Redesigning a three-helix minibinder against a bAvd-like domain-containing protein

The target is a bAvd-like domain-containing protein from the Patescibacteria group, and the sequence used here may be one domain of it: MSIHTHTPIVEFGPDIPIFTKLYALYSAIAETLPSFPKTQRYSLGERLERIMLDILELLFFVPLSPNKLETLQAMSVKVDLLKVLLRLAKDTQSISEGRYLNLQEMLQEIGKMLGGWIRATKQTEKT

The binder is a 65-residue minibinder, and its starting sequence is: SRLAELLKSFYLQYGPAAGISKEKVEELVERLENADDEEYVKLVKEIMELLKKAFEKYFKEKAKQ

Here is the predicted structure of the unmutated complex.
Amino acid sequence: MSIHTHTPIVEFGPDIPIFTKLYALYSAIAETLPSFPKTQRYSLGERLERIMLDILELLFFVPLSPNKLETLQAMSVKVDLLKVLLRLAKDTQSISEGRYLNLQEMLQEIGKMLGGWIRATKQTEKT
Amino acid sequence: SRLAELLKSFYLQYGPAAGISKEKVEELVERLENADDEEYVKLVKEIMELLKKAFEKYFKEKAKQ
């Protein structure tokens, strides 16, 4: 009988473009941290790095997560937090306006990828 | 550091299956603890490349069934 019941290929597979974007973003943040003013480097700077790495940890957990949607939504919350902290880094002059715009563009693209992944996951986790 | 925590967490979840040894993780953690700014940035890139390859290897093996 027909077996045309397979779902489309999900975004999460051996080609992980969101990881490539997150790696590029993390590398850019890490390269700028030594240039932060001392008053901000070990507070705001460290928090930026921590949130970035929390997102990566959640990404690595998605395949093992018993509730993938919840894990992806937790990532989305932290992506939104990172957007706010990057704006604060610009406002406190820890990063330049040009650097800020570049990092925010990367983060917005990550947010779009994650949003698409969340929608696809909702489709497959209907019960 | 948070990066060291991520590396250890990844190892616990995927390490042997992904081809990362405990000894390699311990070496990288020690280097992170002693890194100046220049070495830290190098370690970020080295660790991220290691994790990417390990992650891809793990899911390639899992996809074989």
């Amino acid at each position: 009988m027909s077996i045309h019941t397979h779902t489309p290929i999900v975004e999460f597979g051996p080609d992980i473009p969101i990881f490539t974007k997150l790696y590029a973003l993390y590398s850019a943040i890490a390269e700028t941290l030594p240039s932060f003013p001392k008053t901000q480097r070990y507070s705001l700077g460290e928090r930026l790095e921590r949130i970035m790495l929390d997102i990566l940890e959640l990404l690595f957990f998605v395949p093992l997560s018993p509730n993938k949607l919840e894990t992806l939504q937790a990532m989305s919350v932290k992506v939104d937090l990172l957007k706010v902290l990057l704006r604060l880094a610009k406002d406190t002059q820890s990063i330049s306006e040009g650097r800020y715009l570049n990092l925010q563009e990367m983060l917005q693209e990550i947010g779009k990828m994650l949003g698409g992944w969340i929608r696809a996951t909702k489709q497959t986790e209907k019960t | 550091s948070r990066l060291a925590e991520l590396l250890k967490s990844f190892y616990l979840q995927y390490g042997p299956a992904a081809g990362i040894s405990k000894e390699k993780v311990e070496e990288l953690v020690e280097r992170l603890e002693n890194a100046d700014d220049e070495e830290y940035v190098k370690l970020v890139k080295e660790i991220m490349e290691l994790l990417k390859k390990a992650f891809e290897k793990y899911f390639k093996e899992k996809a074989k069934q």

Nobody has measured binding for any of these designs; the structures and the outcomes alike are computed predictions.

The site on the target is mostly helical and mostly greasy. Its center is a hydrophobic stretch, Leu56, Leu59, Phe60, Phe61, Pro63 and Leu64, flanked by Phe12, Ile16 and Phe19 on one side and by Leu53 on another. Around this lies a polar rim: Arg50, Asp54 and Glu57 near one end, and Glu31, Arg41 and Glu49 elsewhere, with Tyr23 and Tyr26 between the two kinds of surface.

The starting binder meets this site with its first and third helices. On helix 1, binder Leu3 packs on target Leu53, binder Leu6 on target Leu56, Glu57 and Phe60, and binder Phe10 on target Phe60, while binder Arg2 forms salt bridges with target Asp54 and Glu57. On helix 3, binder Asp37 pairs with target Arg41 and binder Lys45 with target Glu31. Binder Val44 and Met48 cover the target's tyrosines, and binder Leu51, Phe55 and Phe59 run along the hydrophobic stretch. Each variant below changes the current lead, meaning the best design so far, and is judged against it.

1. The first variant is F10Y/Y40F/L51I/Y58K. In the starting design, binder Phe10 and Leu51 both pack on target Phe60. Binder Tyr40 hydrogen-bonds to target Tyr26 and Glu49, and binder Tyr58 has no steady contact. The predicted effect is strongly negative, and the starting design remains the current lead. The variant is not placed on the target with any confidence, so there are no new contacts to interpret. Y40F does remove a hydroxyl from a polar spot, but with four substitutions made together the loss cannot be assigned to any one of them.

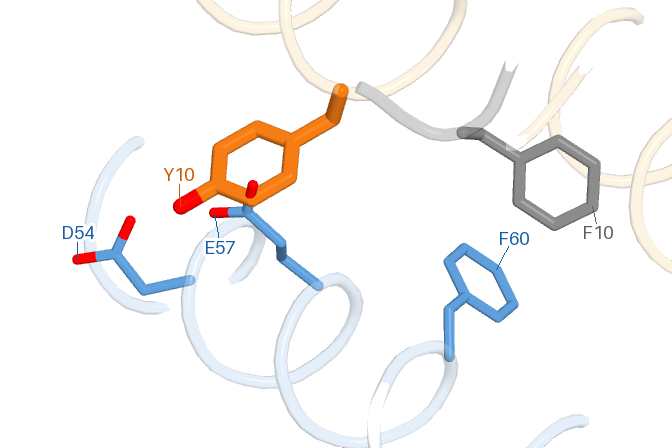
Close-up of F10Y, with the variant laid onto the earlier design's pose; the old side chain is gray, the new one orange, and target residues Asp54, Glu57 and Phe60 are blue. Dashes in these pictures mark polar contacts in a single prediction; only those that persist from model to model count as bonds in the text.

2. The next variant is Q13Y, on helix 1. Binder Gln13 sits at the edge of the hydrophobic stretch and packs only on target Leu64. Here the predicted effect is positive, and Q13Y is carried forward. Binder Tyr13 keeps the contact with target Leu64, adds packing on target Phe61 and hydrogen-bonds to target Glu57. A likely reason is that tyrosine offers both an aromatic face and a hydroxyl at a place where greasy and acidic target residues lie close together.

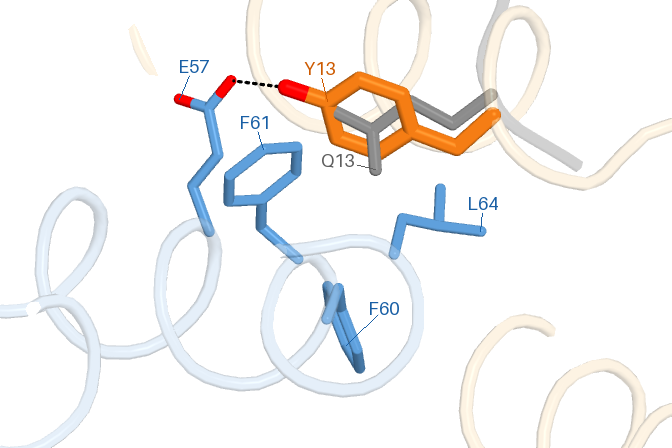
Close-up of Q13Y with target residues Glu57, Phe60, Phe61 and Leu64.

3. Next door, the variant is Y14L. Binder Tyr14 packs on target Phe60 and Leu64, and its side chain hydrogen-bonds to the backbone of target Phe60. The predicted effect is strongly negative, so Tyr14 stays. Binder Leu14 touches only target Leu64; the one gain is elsewhere, where binder Met48 now reaches target Leu56. The probable cause is that the smaller, non-aromatic side chain gives up its contact with target Phe60.

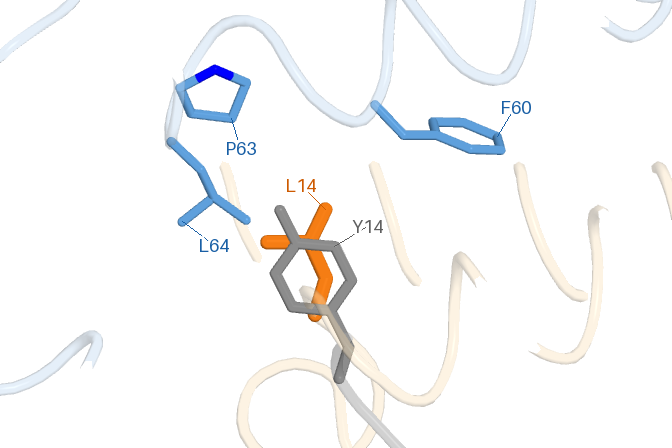
Close-up of Y14L with target residues Phe60, Pro63 and Leu64.

4. The variant E56Y turns to helix 3, where binder Glu56 has no steady contact with the target. The predicted effect is neutral, and the current lead is unchanged. Binder Tyr56 does find partners: it packs on target Pro14 and Ile16, and its side chain hydrogen-bonds to the backbone of target Pro14. Why these additions bring no predicted gain is not visible in the contacts.

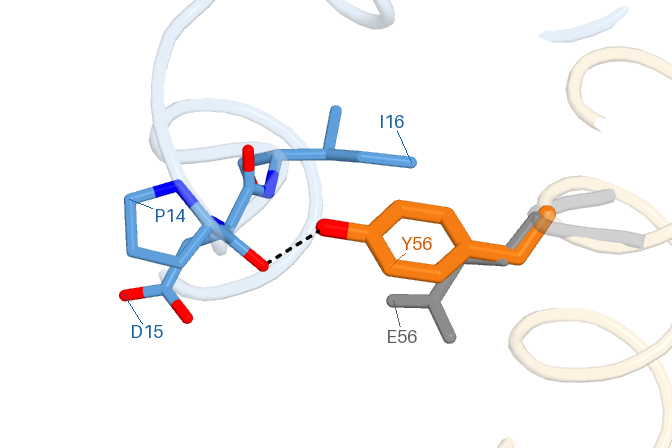
Close-up of E56Y with target residues Pro14, Asp15 and Ile16.

5. Position 14 comes up again with Y14W, which replaces one aromatic side chain with a larger one. As before, binder Tyr14 packs on target Phe60 and Leu64 and bonds to the backbone of Phe60. The predicted effect is negative, and Tyr14 is kept. Binder Trp14 retains the hydrogen bond and the packing on target Leu64, but it packs on target Pro63 in place of Phe60. Nearby, binder Arg2 loses its packing on target Asp54, binder Tyr13 its hydrogen bond to target Glu57, and binder Phe55 its contact with target Pro63. The extra bulk probably does not fit here without disturbing its neighbors.

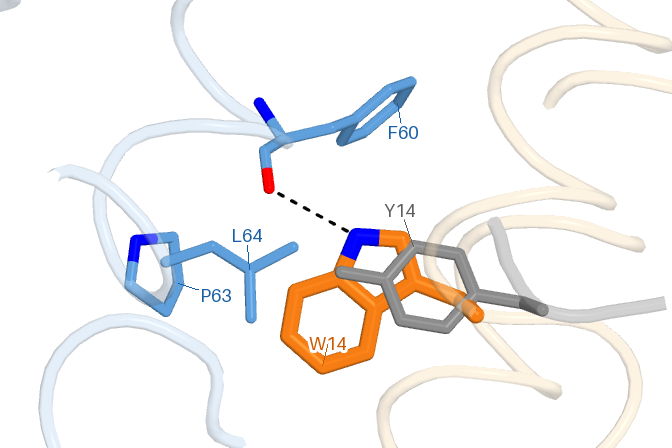
Close-up of Y14W with target residues Phe60, Pro63 and Leu64.

6. Four helix 3 substitutions arrive together in D37E/E49I/K52Q/F59Y. In the current lead, binder Asp37 packs on target Pro34 and forms a salt bridge with target Arg41, binder Glu49 hydrogen-bonds to target Tyr23, binder Lys52 packs on target Phe19, and binder Phe59 packs on target Pro63. The combined predicted effect is negative, and none of the four is kept. Binder Glu37 preserves both of the aspartate's contacts. Binder Gln52 stays on target Phe19 and adds a hydrogen bond to target Thr20, and binder Tyr59 spreads over target Phe12, Asp15 and Pro63. The visible loss is at binder Ile49, which cannot make the hydrogen bond to target Tyr23. That may contribute, though nothing here isolates it.

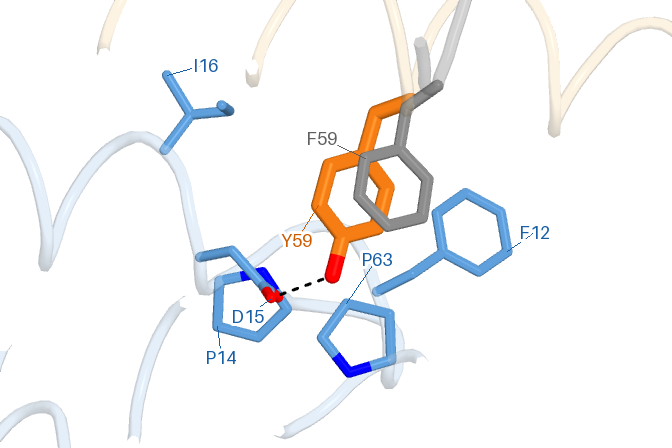
Close-up of F59Y with target residues Phe12, Pro14, Asp15, Ile16 and Pro63.

7. Both helices change in Y13K/F59G. Binder Tyr13 packs on target Phe61 and Leu64 and hydrogen-bonds to target Glu57; binder Phe59 packs on target Pro63. The predicted effect is strongly negative, and the current lead stands. Binder Lys13 keeps only the contact with target Leu64, and binder Gly59 has little more than a marginal touch on target Phe12. Two further contacts vanish, binder Arg2 on target Asp54 and binder Phe55 on target Pro63. Glycine has no side chain with which to cover a hydrophobic surface, which probably hurts, but the pair cannot be separated.

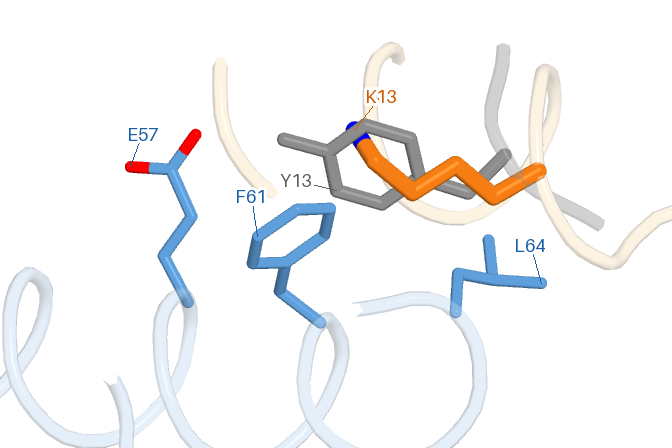
Close-up of Y13K with target residues Glu57, Phe61 and Leu64.

8. A single substitution at the same helix 3 position follows, F59L. Binder Phe59 again starts with one steady contact, target Pro63. This time the predicted effect is positive, and Leu59 joins the current lead. The new side chain packs on target Asp15, Ile16 and Pro63, and binder Glu56 now packs on target Ile16 as well. Leucine is smaller than phenylalanine but still hydrophobic, and it seems to settle better among these target residues.

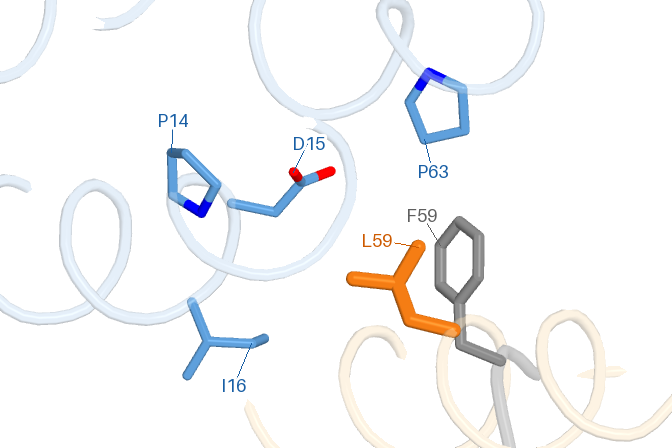
Close-up of F59L with target residues Pro14, Asp15, Ile16 and Pro63.

9. The variant L3E/Y14E/E49K/F55L touches both helices. Binder Leu3 packs on target Leu53, binder Tyr14 on target Phe60 and Leu64 with its bond to the Phe60 backbone, and binder Phe55 on target Phe60 and Pro63. Binder Glu49 makes only slight contact with target Tyr23 in this lead. The predicted effect is strongly negative, and all four substitutions are dropped. The prediction gives no trustworthy placement, so new contacts cannot be read. Two of the changes put a negative charge where the binder had been covering hydrophobic target residues, a plausible contributor, but the blame cannot be divided among the four.

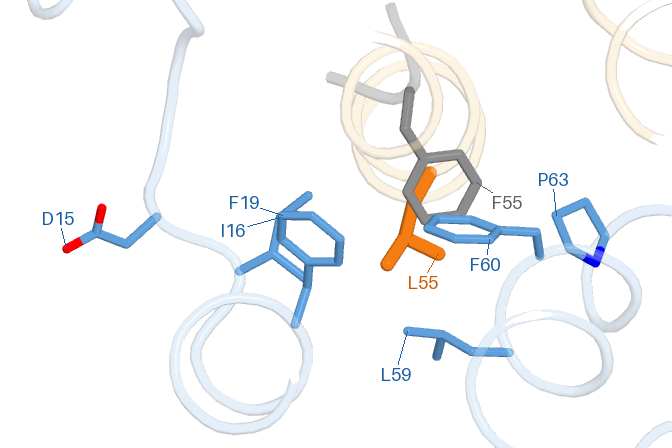
Close-up of F55L with target residues Asp15, Ile16, Phe19, Leu59, Phe60 and Pro63.

10. Another four-part variant is Y14F/Y40H/F55W/Y58F. Binder Tyr14 and Phe55 hold the contacts just described, binder Tyr40 hydrogen-bonds to target Tyr26 and Glu49, and binder Tyr58 only grazes target Leu64. The predicted effect is positive, and all four are carried forward. Binder Trp55 now packs on target Asp15, Ile16, Phe19, Leu59, Phe60 and Pro63, and its side chain hydrogen-bonds to the backbone of target Phe60. Binder Phe14 loses its own bond to that backbone but packs on target Phe60, Phe61 and Leu64. Binder Phe58 packs on target Pro63 and Leu64, while binder His40 keeps only the bond to target Glu49. Elsewhere, binder Glu5 gains a salt bridge with target Arg50 and binder Lys62 packs on target Pro63; binder Leu6 loses target Leu56, and binder Tyr13 loses target Leu64. The broad new aromatic coverage is the likeliest reason, but no single substitution can claim the gain.

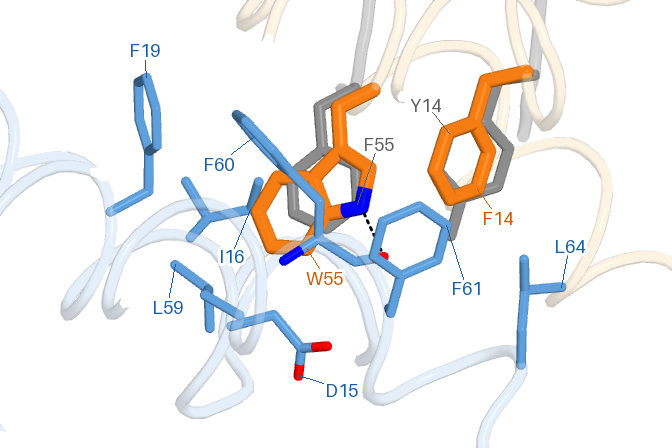
Close-up of F55W and Y14F with target residues Asp15, Ile16, Phe19, Leu59, Phe60, Phe61 and Leu64.

11. Position 13 returns with Y13D. In the current lead, binder Tyr13 packs only on target Phe61. The predicted effect is neutral, and Tyr13 is retained. Binder Asp13 has no steady contact. Binder Phe14 also loses target Phe61, binder Trp55 its hydrogen bond to the Phe60 backbone, and binder Phe58 its packing on target Leu64. The one gain is a hydrogen bond from the backbone of binder Lys45 to target Tyr23. On contacts alone one would expect a penalty, and they do not explain why none is predicted.

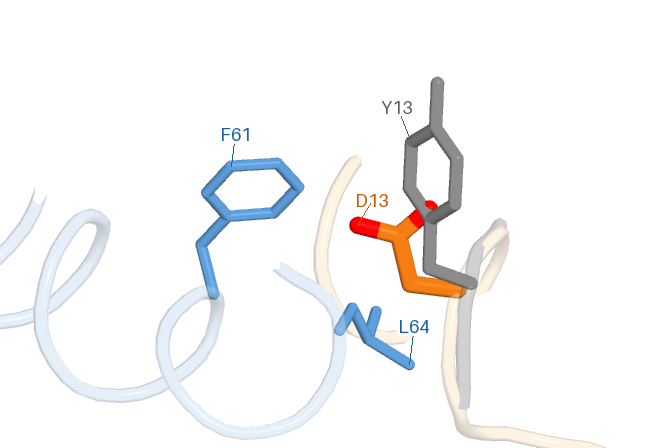
Close-up of Y13D with target residues Phe61 and Leu64.

12. The variant L51Q puts a polar side chain at a helix 3 position where binder Leu51 packs on target Phe60. The predicted effect is again neutral, and the current lead does not change. Binder Gln51 still packs on target Phe60, perhaps through the carbon part of its side chain. Around it the changes are mixed: binder Tyr13 regains target Leu64 and the backbone of binder Lys45 bonds to target Tyr23, while binder Glu5 loses its salt bridge with target Arg50 and binder Arg2 moves away from that same like-charged arginine.

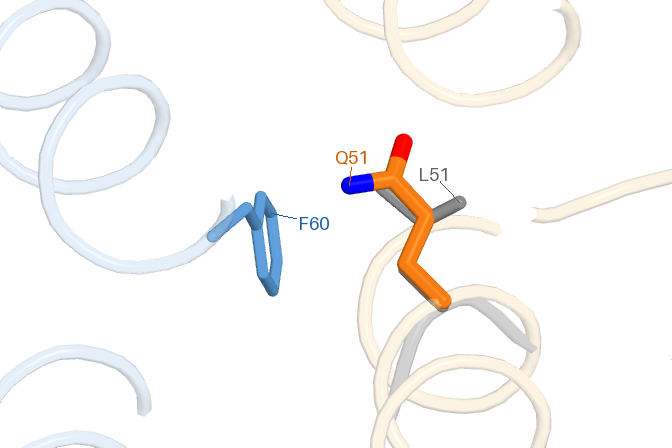
Close-up of L51Q with target residue Phe60.

13. In L6R/F14M/D37Q/K52M, binder Leu6 starts out packed on target Glu57 and Phe60, binder Phe14 on target Phe60, Phe61 and Leu64, and binder Lys52 on target Phe19. Binder Asp37 packs on target Pro34 and pairs with target Arg41. The predicted effect is negative, and nothing is kept. Binder Arg6 actually gains polar contacts, with salt bridges to target Asp54 and Glu57 and a bond to the backbone of target Leu53, but it no longer packs on target Phe60, and binder Arg2 loses its packing on target Arg50, Leu53 and Asp54. Binder Met14 reaches only target Phe60, binder Gln37 has no charge to pair with target Arg41, and binder Met52 still packs on target Phe19. Binder Phe10 and Tyr13 pick up contacts with target Glu57, and Phe10 also meets target Leu53. The new charge pairs evidently do not make up for the losses, though which loss matters most is open.

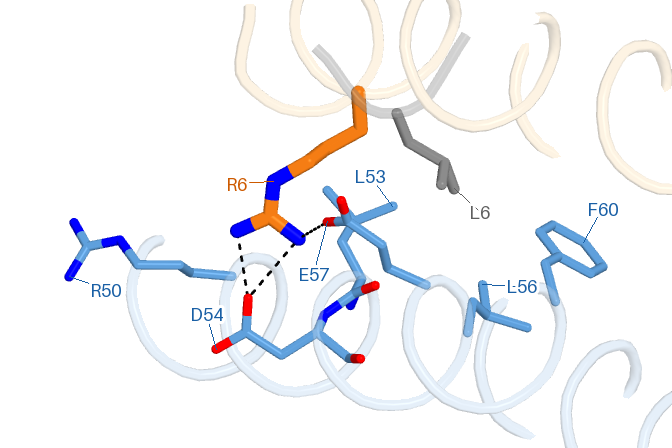
Close-up of L6R with target residues Arg50, Leu53, Asp54, Leu56, Glu57 and Phe60.

14. Two helix 3 side chains grow in V41I/L51F. Binder Val41 packs on target Glu31, and binder Leu51 on target Phe60. The predicted effect is positive, and both substitutions enter the current lead. Binder Ile41 keeps the same single contact, while binder Phe51 packs on target Phe19, Leu56 and Phe60. On helix 1, binder Leu6 now also meets target Leu53 and Leu56, and binder Tyr13 meets target Leu64. The larger aromatic side chain at 51 is the more visible change and may account for much of the gain, but the two were not tried apart.

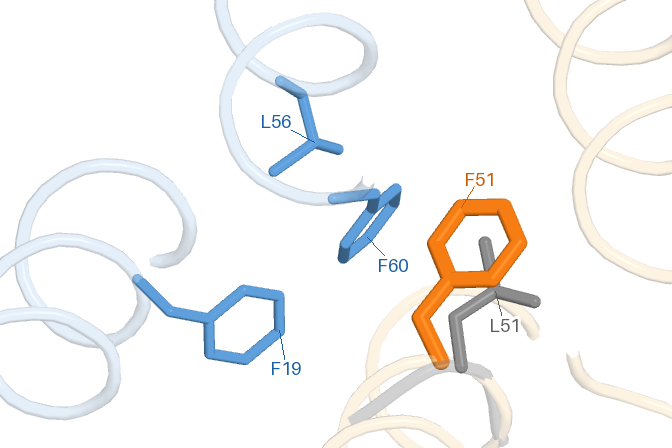
Close-up of L51F with target residues Phe19, Leu56 and Phe60.

15. The variant L6F enlarges a helix 1 side chain that, in the current lead, packs on target Leu53, Leu56, Glu57 and Phe60. The predicted effect is negative, and Leu6 stays. Binder Phe6 touches the same four target residues, and binder Ile41 gains target Ala30. The cost appears next to it: binder Arg2 loses its salt bridge with target Glu57 and its packing on target Asp54, and binder Ser9 loses a hydrogen bond to target Glu57. The added bulk probably gains nothing here and upsets these polar neighbors.

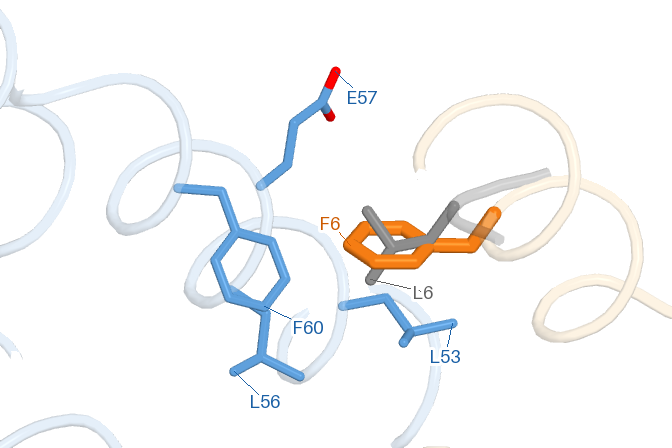
Close-up of L6F with target residues Leu53, Leu56, Glu57 and Phe60.

16. Near the end of helix 3, the variant is K62R. Binder Lys62 packs on target Pro63. The predicted effect is neutral, and lysine is kept. The side chain of binder Arg62 hydrogen-bonds to the backbone of target Pro63 instead of packing on it. One contact has been traded for another with the positive charge preserved, which fits the lack of change.

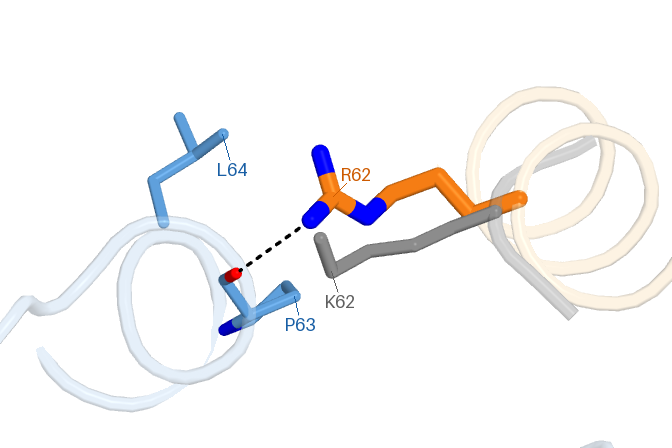
Close-up of K62R with target residues Pro63 and Leu64.

17. The same residue is replaced by a neutral one in K62M. Binder Lys62 again starts packed on target Pro63. The predicted effect is neutral once more, and the current lead stands. Binder Met62 makes the same contact, which suggests that the charge at this position counts for little.

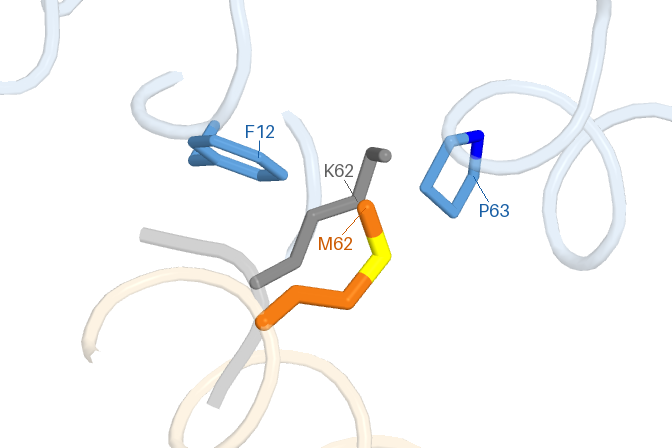
Close-up of K62M with target residues Phe12 and Pro63.

The best design overall is therefore the lead set by V41I/L51F. It differs from the start by Q13Y, Y14F, Y40H, V41I, L51F, F55W, Y58F and F59L, and the predicted effect of these together is strongly positive. Its sequence is: SRLAELLKSFYLYFGPAAGISKEKVEELVERLENADDEEHIKLVKEIMELFKKAWEKFLKEKAKQ

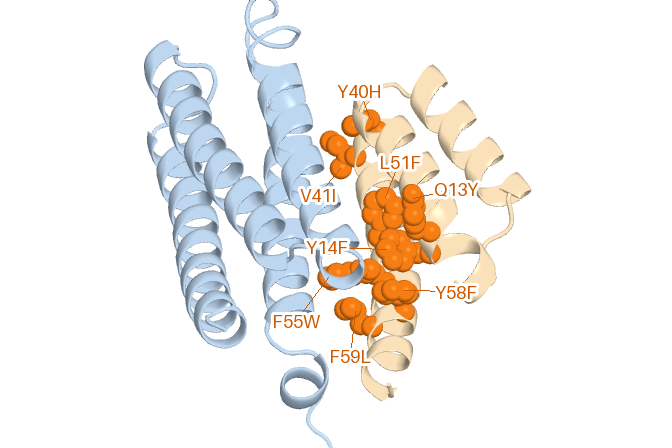
The whole final complex, with the target in pale blue, the binder in pale orange, and the side chains that differ from the start shown as orange spheres.

What the predictions favor for this target is a broad hydrophobic and largely aromatic surface on two helices, edged with a few well-placed charges. Binder positions 14, 51 and 55 carry much of it, facing target Phe60 and its neighbors. At 14, phenylalanine is the favored choice, though it arrived alongside other changes; leucine and tryptophan each did worse than tyrosine when tried alone. At 55, tryptophan makes the widest set of contacts, and at 51 phenylalanine appears in a favorable pair, while glutamine was merely tolerated in place of leucine. Position 59 wants a medium-sized hydrophobic side chain, with leucine favored over phenylalanine in a direct comparison. Position 6 also suits leucine: phenylalanine there is predicted to be worse, and arginine appeared only in an unfavorable combination.

At the rim, binder Arg2 answers target Asp54 and Glu57, and binder Asp37 answers target Arg41. Both pairings make chemical sense, although Arg2 was never varied and Asp37 changed only in company. Tyrosine at 13 improved on glutamine early on, yet aspartate later cost nothing, so its value seems to depend on the surrounding design. Positions 56 and 62 tolerate change, with no predicted gain from what was tried. The main things to avoid are losing hydrophobic cover over target Phe60, adding bulk at positions 6 or 14 where neighboring contacts suffer, and assuming that more contacts always mean a better prediction: E56Y gained several and went nowhere.